Mutating a nanobody against the ribonuclease VapC

The target is the bacterial ribonuclease VapC, with the sequence: MNVVDTSGWLAYFAGEPNAKHFAPALQTPQELVVPTVTLYEVFKVVLRESSESAALQAVAAMQKGTVVDLSPKLALAASKLSLQHALPMADAIILATAQAFEATLWTQDAHFKGLDGVKYVVKK

The starting nanobody, numbered sequentially along its chain, is: QVQLQESGGGLVQAGGSLRLSCAGSGRLSDLDALAWFRQAPGKEREFVSSINWLYDLIVYRDSVKGRFTIARDNAANAVYLQMNSLKPEDTAVYYCAARDLLLNKSYWGQGTQVTVSS

Co-folded model of the target and the binder:
Amino acid sequence: MNVVDTSGWLAYFAGEPNAKHFAPALQTPQELVVPTVTLYEVFKVVLRESSESAALQAVAAMQKGTVVDLSPKLALAASKLSLQHALPMADAIILATAQAFEATLWTQDAHFKGLDGVKYVVKK
Amino acid sequence: QVQLQESGGGLVQAGGSLRLSCAGSGRLSDLDALAWFRQAPGKEREFVSSINWLYDLIVYRDSVKGRFTIARDNAANAVYLQMNSLKPEDTAVYYCAARDLLLNKSYWGQGTQVTVSS
């Protein structure tokens, strides 16, 4: 089971140097879990930096994975992780989602560096 | 505090079937998810299947989809993995792991050996 955060999706779509590190998780959509907050963040960034057509295409690709909403229980778990690890709200929701599925979280966001169940790569 | 115990492993010929059981000392219905993992000698532990009660989702590793079935039996306080059409590459120690999301805790069994001979 895999979760990729917003930073990993954007690196993949943009063809950034680290795209190859995220590709294995993104090429196995049957084991890919996509938090709804990641759809929000990717759509917003692509909409701002490109076009609505490009943003819709990006989120359509993401939805090949299993999309998971922020449930009440997941929200409570995320708030505890946010306090425990000093994570921004979106990062905490993404981490809580990965933990709910015993999933590996793939990221290049330094907020996650050193956390259990996280595969972190330095952004190049 | 939940203690998990796997059972149902053993030696089977290729094409055969086994049914693994994961039983808990506490109520599994109080947890959020249960997953099966496996580890062959010299390899990393890999995901096999999961049932997530928080989202009503069942997931299978691609290589076992259509051959393995995960199911919960609340009356028996157990989760089963029915493994059909077994292949030598399915040989591993199989672990169950259950998740309590609010406590940020996973409970792991000690594992059961599955050996598939050609």
């Amino acid at each position: 089971m895999n979760v990729v955060d917003t930073s990993g999706w954007l690196a993949y779509f943009a063809g950034e140097p680290n795209a190859k590190h995220f590709a294995p998780a993104l090429q196995t959509p049957q084991e890919l879990v996509v938090p709804t907050v990641t759809l929000y963040e990717v759509f917003k960034v692509v909409l701002r930096e490109s076009s609505e057509s490009a943003a819709l295409q990006a989120v359509a690709a993401m939805q090949k994975g299993t999309v998971v909403d922020l449930s009440p229980k997941l929200a409570l778990a995320a708030s505890k992780l946010s306090l425990q690890h000093a994570l921004p709200m979106a990062d905490a929701i993404i981490l809580a989602t990965a933990q709910a599925f015993e999933a590996t979280l793939w990221t290049q966001d330094a907020h996650f560096k050193g956390l259990d169940g996280v595969k972190y790569v330095v952004k190049k | 505090q939940v203690q998990l115990q796997e059972s149902g492993g053993g030696l089977v010929q290729a094409g055969g079937s086994l049914r693994l059981s994961c039983a808990g000392s506490g109520r599994l219905s109080d947890l959020d998810a249960l997953a099966w993992f496996r580890q062959a000698p010299g390899k990393e532990r890999e995901f096999v299947s999961s049932i997530n009660w928080l989202y009503d989702l069942i997931v299978y590793r691609d290589s076992v989809k259509g051959r393995f079935t995960i199911a919960r039996d609340n009356a028996a306080n157990a989760v089963y993995l029915q493994m059909n059409s077994l292949k030598p590459e399915d040989t591993a120690v199989y672990y169950c792991a259950a998740r309590d999301l609010l406590l940020n805790k996973s409970y792991w069994g000690q594992g059961t050996q599955v050996t598939v001979s050609s």

All structures and changes in binding described here come from calculation, and none has been measured.

The first round changes the nanobody's leucine 103 to glutamate. This CDR3 residue has no lasting contact with the target. The predicted effect is neutral, and the starting design remains the template, the best design so far. Glu103 makes no steady contact either, which probably explains why the added charge matters so little.

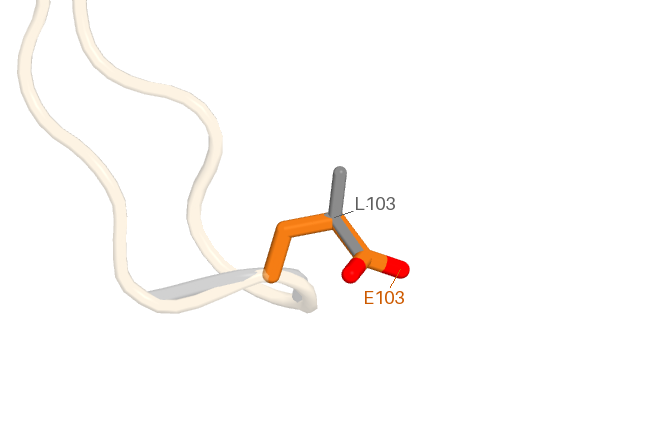
Leucine 103 to glutamate, with the old side chain gray and the new one orange; target residues, blue in these close-ups, are too distant to appear. In every panel, a dashed line is a polar contact in that particular model; the discussion ignores those that don't recur across predictions.

Round 2 combines tyrosine 55 to glutamine and valine 59 to alanine in CDR2 with leucine 101 to tyrosine in CDR3. Tyr55 lies against target Val68, Ser71 and Phe101, and hydrogen-bonds to Ser71 and the Asp69 backbone. Val59 touches target Met1, while Leu101 meets target Leu74, Ala77, Gln99 and Ala100. The result is a large predicted loss, so the template stays. The variant cannot be placed reliably on the target. Two side chains shrink and one grows at a largely nonpolar surface, and any of them could be responsible.

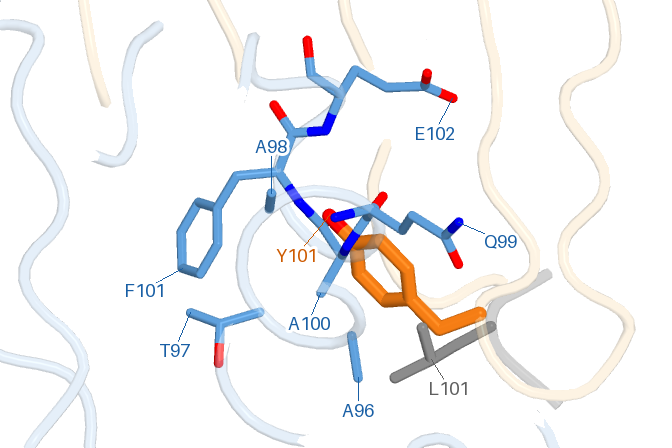
Leucine 101 to tyrosine, superimposed on the template's pose, near target Gln99, Ala100 and Phe101.

Round 3 takes arginine 99 to tryptophan in CDR3. The arginine rests against target Gln99 and Glu102 and hydrogen-bonds to both the side chain and backbone of Gln99. This variant ranks far lower and is dropped. No dependable binding mode emerges, plausibly because a rigid indole cannot reproduce the reach, charge and multiple hydrogen bonds of arginine at this polar site.

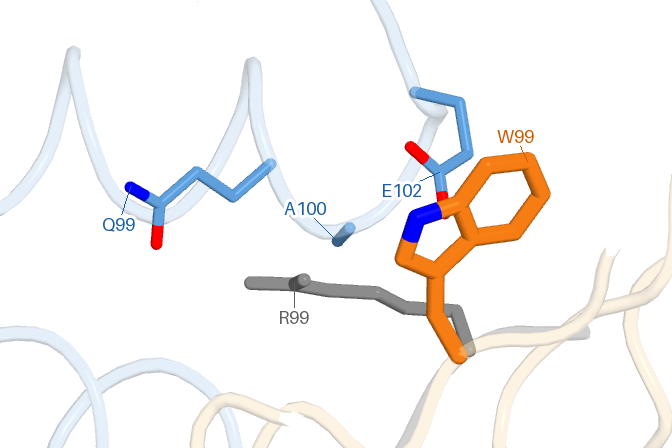
Arginine 99 to tryptophan, superimposed on the template's pose, beside target Gln99, Ala100 and Glu102.

In round 4, leucine 57 to aspartate in CDR2 accompanies serine 106 to glycine in CDR3. Leu57 contacts target Thr66 and Phe101, and Ser106 hydrogen-bonds to target Glu102. The pair is strongly disfavored by the calculation and is discarded. Asp57 only grazes the leucine's partners, and Gly106 has no steady contact. The nanobody's Arg99 trades a hydrogen bond to target Gln99 for a salt bridge with Glu102. Placing a carboxylate by an aromatic ring is probably costly, though the missing serine bond may contribute.

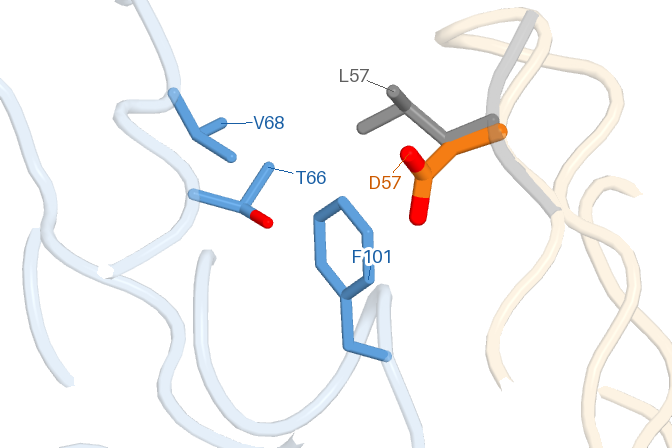
Leucine 57 to aspartate beside target Thr66, Val68 and Phe101.

Round 5 changes tyrosine 55 to leucine, replacing the residue that touches target Val68, Ser71 and Phe101 and hydrogen-bonds to Asp69 and Ser71. The variant underperforms badly in silico, and Tyr55 is retained. The modelled complex is too uncertain to assign contacts. Hydrophobicity alone appears insufficient here, since leucine lacks both the flat ring and the hydroxyl.

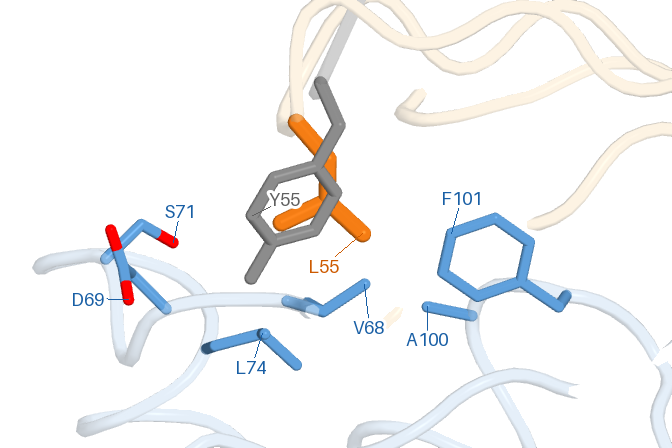
Tyrosine 55 to leucine among target Val68, Asp69, Ser71 and Phe101.

Round 6 pairs leucine 102 to tyrosine with serine 106 to lysine, both in CDR3. Leu102 lies along a target helix at Lys73, Leu76 and Ala77, with a backbone hydrogen bond to Lys80; Ser106 bonds to target Glu102. The predicted effect is negative, and the template is unchanged. Lys106 and Arg99 gain salt bridges to target Glu102, although Arg99 gives up a hydrogen bond to Gln99. Tyr102 keeps the backbone bond and touches target Leu76 and Lys80, but leaves Lys73 and Ala77. Neighboring Leu101 also loses target Leu74 and Ala77. The larger ring may unseat the loop from the helix, but the two mutations are not separated.

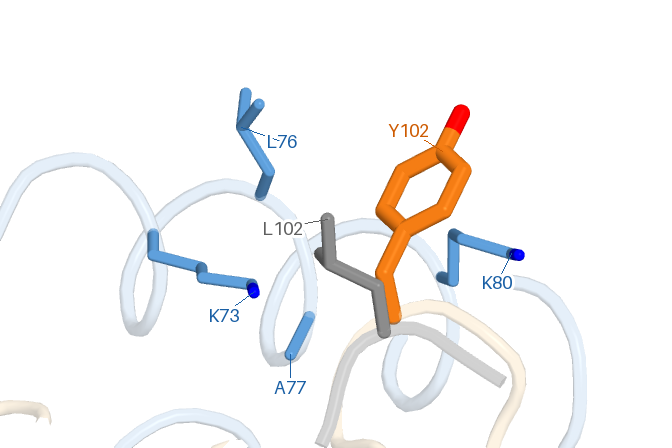
Leucine 102 to tyrosine beside target Lys73, Leu76, Ala77 and Lys80.

Round 7 introduces aspartate 32 to serine in CDR1 and tyrosine 55 to tryptophan. Asp32 forms a salt bridge with target Lys73, and Tyr55 occupies its site by target Val68, Asp69, Ser71 and Phe101. A large predicted loss rules the pair out. With no trustworthy arrangement to inspect, the cause could be the missing charge, the bulkier ring or both.

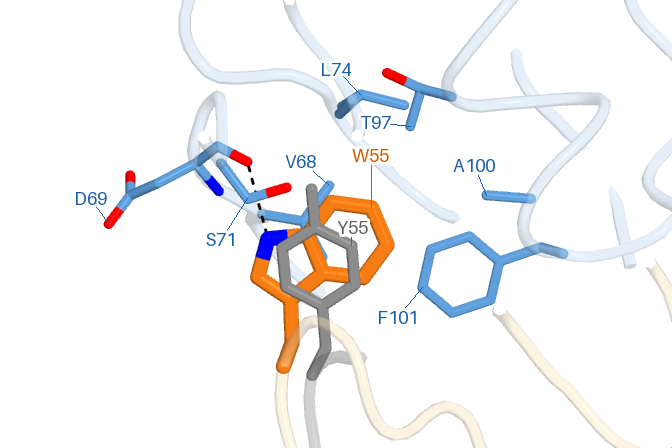
Tyrosine 55 to tryptophan near target Val68, Asp69, Ser71 and Phe101.

Round 8 changes leucine 31 to methionine, at a CDR1 position with no persistent target contact. The variant ranks level with the template, which stays. Met31 also remains clear of the target, as might be expected for a conservative exchange outside the interface.

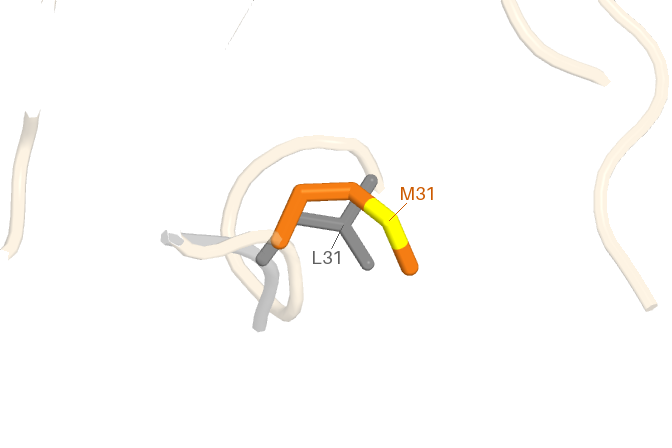
Leucine 31 to methionine, with no target residue near enough to be drawn.

Round 9 makes the mutations asparagine 52 to aspartate and tyrosine 55 to phenylalanine in CDR2, and asparagine 104 to arginine in CDR3. Asn52 hydrogen-bonds to the backbone of target Ala100 and touches Phe101. Tyr55 bonds to target Asp69 and Ser71, while Asn104 only brushes target Leu81, Gln84 and Gln99. The combination ranks far lower and is set aside. Its position on the target is unresolved. Losing hydrogen-bond donors at 52 and 55 is one possible cause, and adding a positive charge near target Lys80 is another.

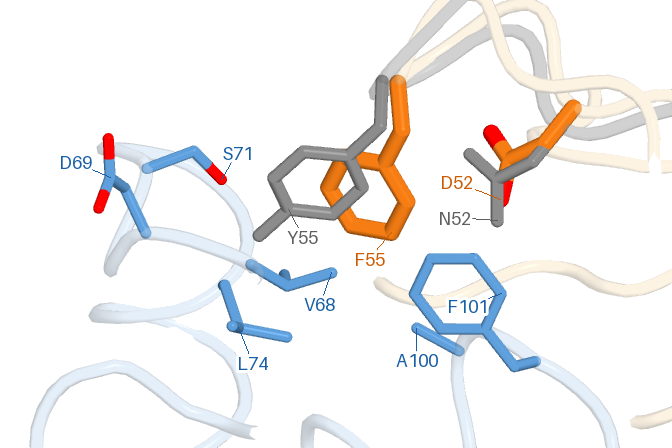
Tyrosine 55 to phenylalanine and asparagine 52 to aspartate, superimposed on the template's pose, near target Asp69, Ser71, Ala100 and Phe101.

Round 10 changes leucine 103 to glutamate, asparagine 104 to leucine and serine 106 to arginine. Leu103 has no steady partner, Asn104 skims the target around Leu81, and Ser106 bonds to target Glu102. The variant outperforms the template in silico and replaces it, carrying all three mutations forward. Leu104 now nestles against target Lys80 and Leu81, and Glu103 just reaches Lys80. Both Arg106 and Arg99 form salt bridges with target Glu102, with Arg99 losing a hydrogen bond to Gln99. Framework Asp62 adds a backbone hydrogen bond to target Glu31. Since Glu103 was neutral alone, the new nonpolar packing or charge pairing is the likelier source of the gain.

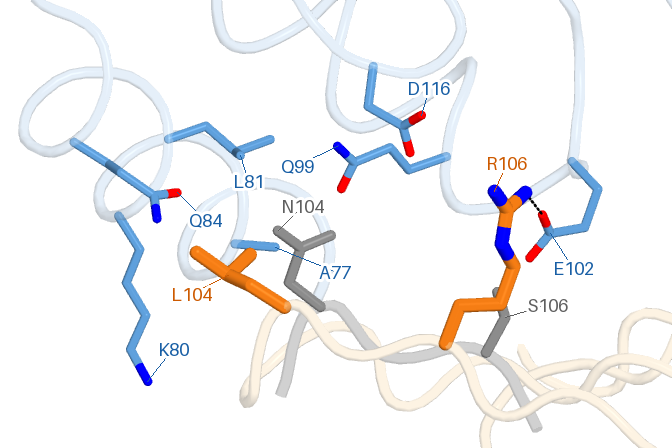
Asparagine 104 to leucine and serine 106 to arginine, with target Lys80, Leu81, Glu102 and Asp116.

Round 11 takes leucine 54 to proline in CDR2, where the leucine leans on target Lys73. The calculation strongly disfavors it, and Leu54 stays. No credible complex is obtained. Proline restricts the backbone and removes an amide hydrogen, so it may distort the loop that presents Tyr55.

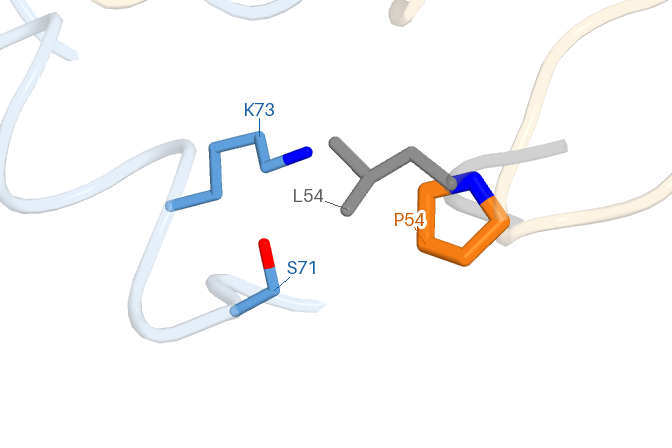
Leucine 54 to proline near target Ser71 and Lys73.

Round 12 changes arginine 106 to leucine, at the residue salt-bridged to target Glu102. Predicted binding is essentially unchanged, and the template keeps its arginine. Leu106 lies against the same glutamate without pairing charges. This salt bridge therefore seems dispensable, perhaps because Arg99 already supplies one, which points toward Leu104 as the main contributor in round 10.

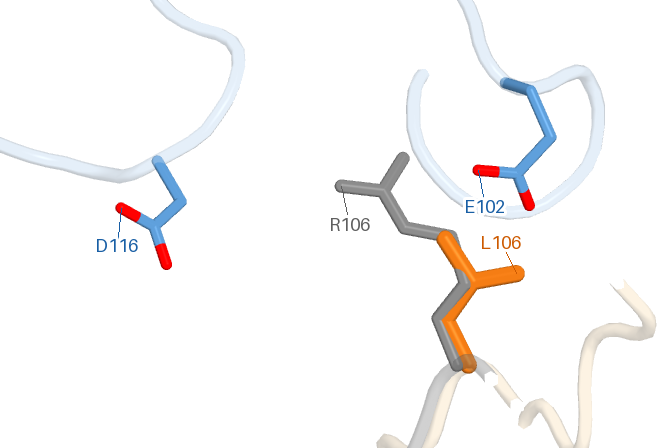
Arginine 106 to leucine beside target Glu102 and Asp116.

Round 13 tests asparagine 52 to aspartate alone. The asparagine bonds to the backbone of target Ala100 and touches Phe101. The predicted effect is strongly negative, so the mutation is rejected. Asp52 loses the hydrogen bond and hardly reaches Phe101. Fresh contacts from Tyr55 to target Asp69 and from Arg106 to target Glu102 do not compensate. Aspartate has nearly the same shape as asparagine, but it cannot donate to a backbone carbonyl, and its charge is probably unwelcome here.

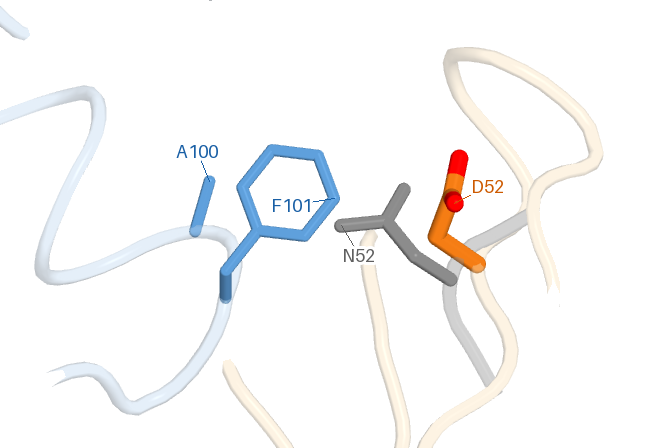
Asparagine 52 to aspartate beside target Ala100 and Phe101.

Round 14 combines leucine 57 to phenylalanine, arginine 99 to glutamine and leucine 104 to tyrosine. Leu57 touches target Phe101, Arg99 engages target Gln99 and Glu102, and Leu104 covers target Lys80 and Leu81. The variant falls far below the template in the ranking and is not kept. How it would sit on the target is unclear. The lost arginine charge and crowding by either new ring are all possible explanations.

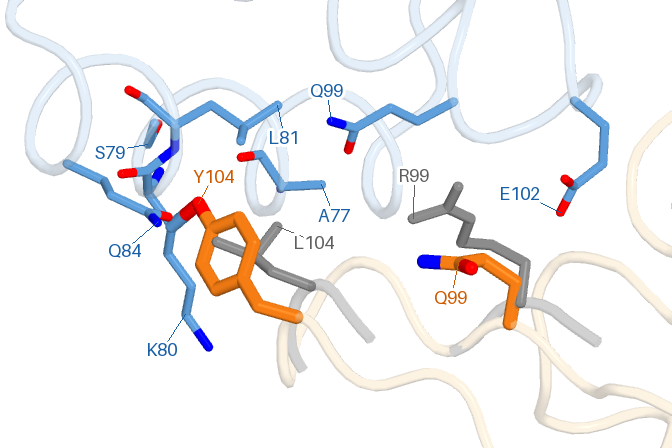
Leucine 104 to tyrosine and arginine 99 to glutamine, with target Lys80, Leu81, Gln99 and Glu102.

Round 15 changes leucine 101 to phenylalanine and leucine 104 to phenylalanine. Leu101 contacts target Leu74, Ala77 and Ala100, and Leu104 contacts target Lys80 and Leu81. The predicted loss is large, and both leucines remain. The calculation finds no convincing fit. Because both positions stay hydrophobic, size or shape is the likely problem at one or both.

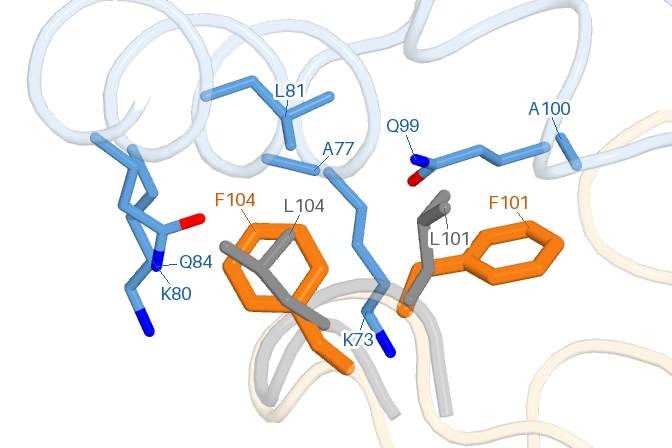
Leucine 104 to phenylalanine and leucine 101 to phenylalanine, near target Ala77, Lys80, Leu81 and Ala100.

Round 16 joins leucine 31 to methionine with alanine 33 to valine in CDR1. Leu31 has no steady contact, and Ala33 makes only a glancing one with target Ala100. The pair brings a predicted gain and becomes the template. Val33 now presses against Ala100, while Met31 stays away from the target. Nanobody Leu54, Val59 and Arg99 gain packing with target Leu74, Phe101 and Glu102, respectively. Asn52 loses its contact with target Phe101, and hydrogen bonds from Tyr55 to target Ser71 and from Asp62 to target Gln30 disappear. As Met31 was neutral alone on the earlier template, valine probably helps by filling a small gap.

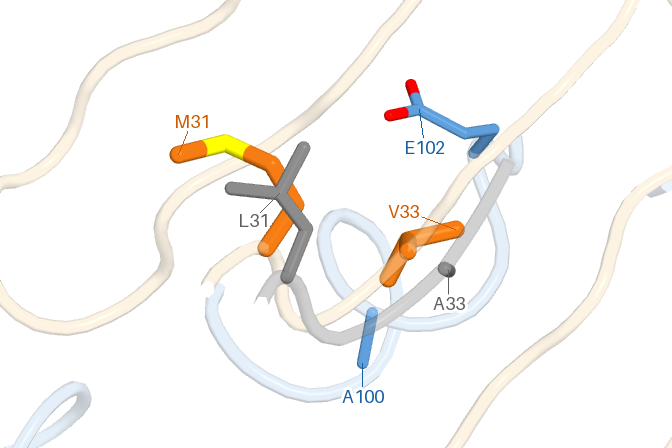
Alanine 33 to valine and leucine 31 to methionine, with target Ala100 and Glu102.

Round 17 changes leucine 54 to valine. The leucine now touches target Lys73 and Leu74. The variant ranks higher and is adopted. Val54 keeps only the Leu74 contact, and Arg99 loses its packing against target Glu102, so the contacts do not explain the gain. A shorter side chain may simply fit more easily, without the backbone constraint of proline.

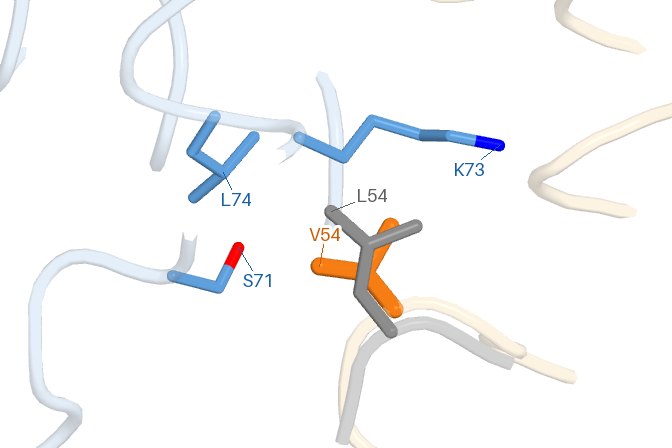
Leucine 54 to valine near target Ser71, Lys73 and Leu74.

This design is the best overall, ranking far above the start with a confidently predicted interface. It carries Met31, Val33, Val54, Glu103, Leu104 and Arg106, and its sequence is: QVQLQESGGGLVQAGGSLRLSCAGSGRLSDMDVLAWFRQAPGKEREFVSSINWVYDLIVYRDSVKGRFTIARDNAANAVYLQMNSLKPEDTAVYYCAARDLLELKRYWGQGTQVTVSS

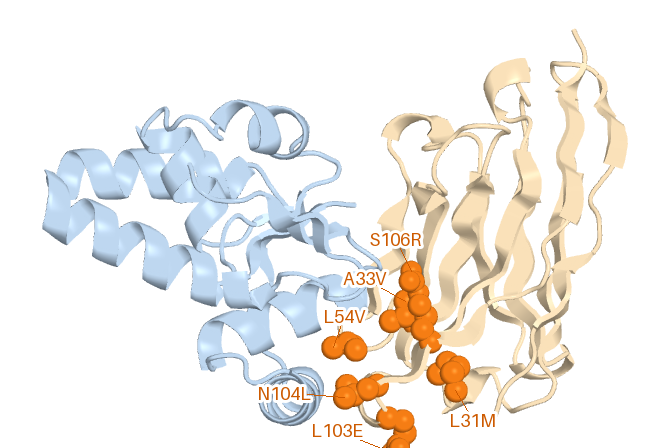
The whole final complex, with the target pale blue, the nanobody pale orange and the side chains that differ from the start as orange spheres.

Against VapC, the predictions favor compact aliphatic side chains over the helical surface from target Lys73 to Leu81 and around Ala100 and Phe101. Valines at nanobody positions 33, 54 and 59 and leucines at 57, 101, 102 and 104 provide this cover. Every variant that replaces one of those four leucines with an aromatic residue ranks lower, although each carries other mutations. Tyrosine is the favored residue at 55, where it meets target Val68, Leu74 and Phe101 and bonds to the Asp69 backbone.

The favored polar contacts are nanobody Arg99 with target Gln99 and Glu102 and, on less direct evidence, Asp32 with target Lys73. Asparagine is preferred to aspartate at 52, even though it makes no steady contact in the final model. Positions 31, 103 and 106 appear more tolerant. The predictions argue against proline at 54, leucine at 55, tryptophan at 99 and negative charge beside target Ala100 and Phe101.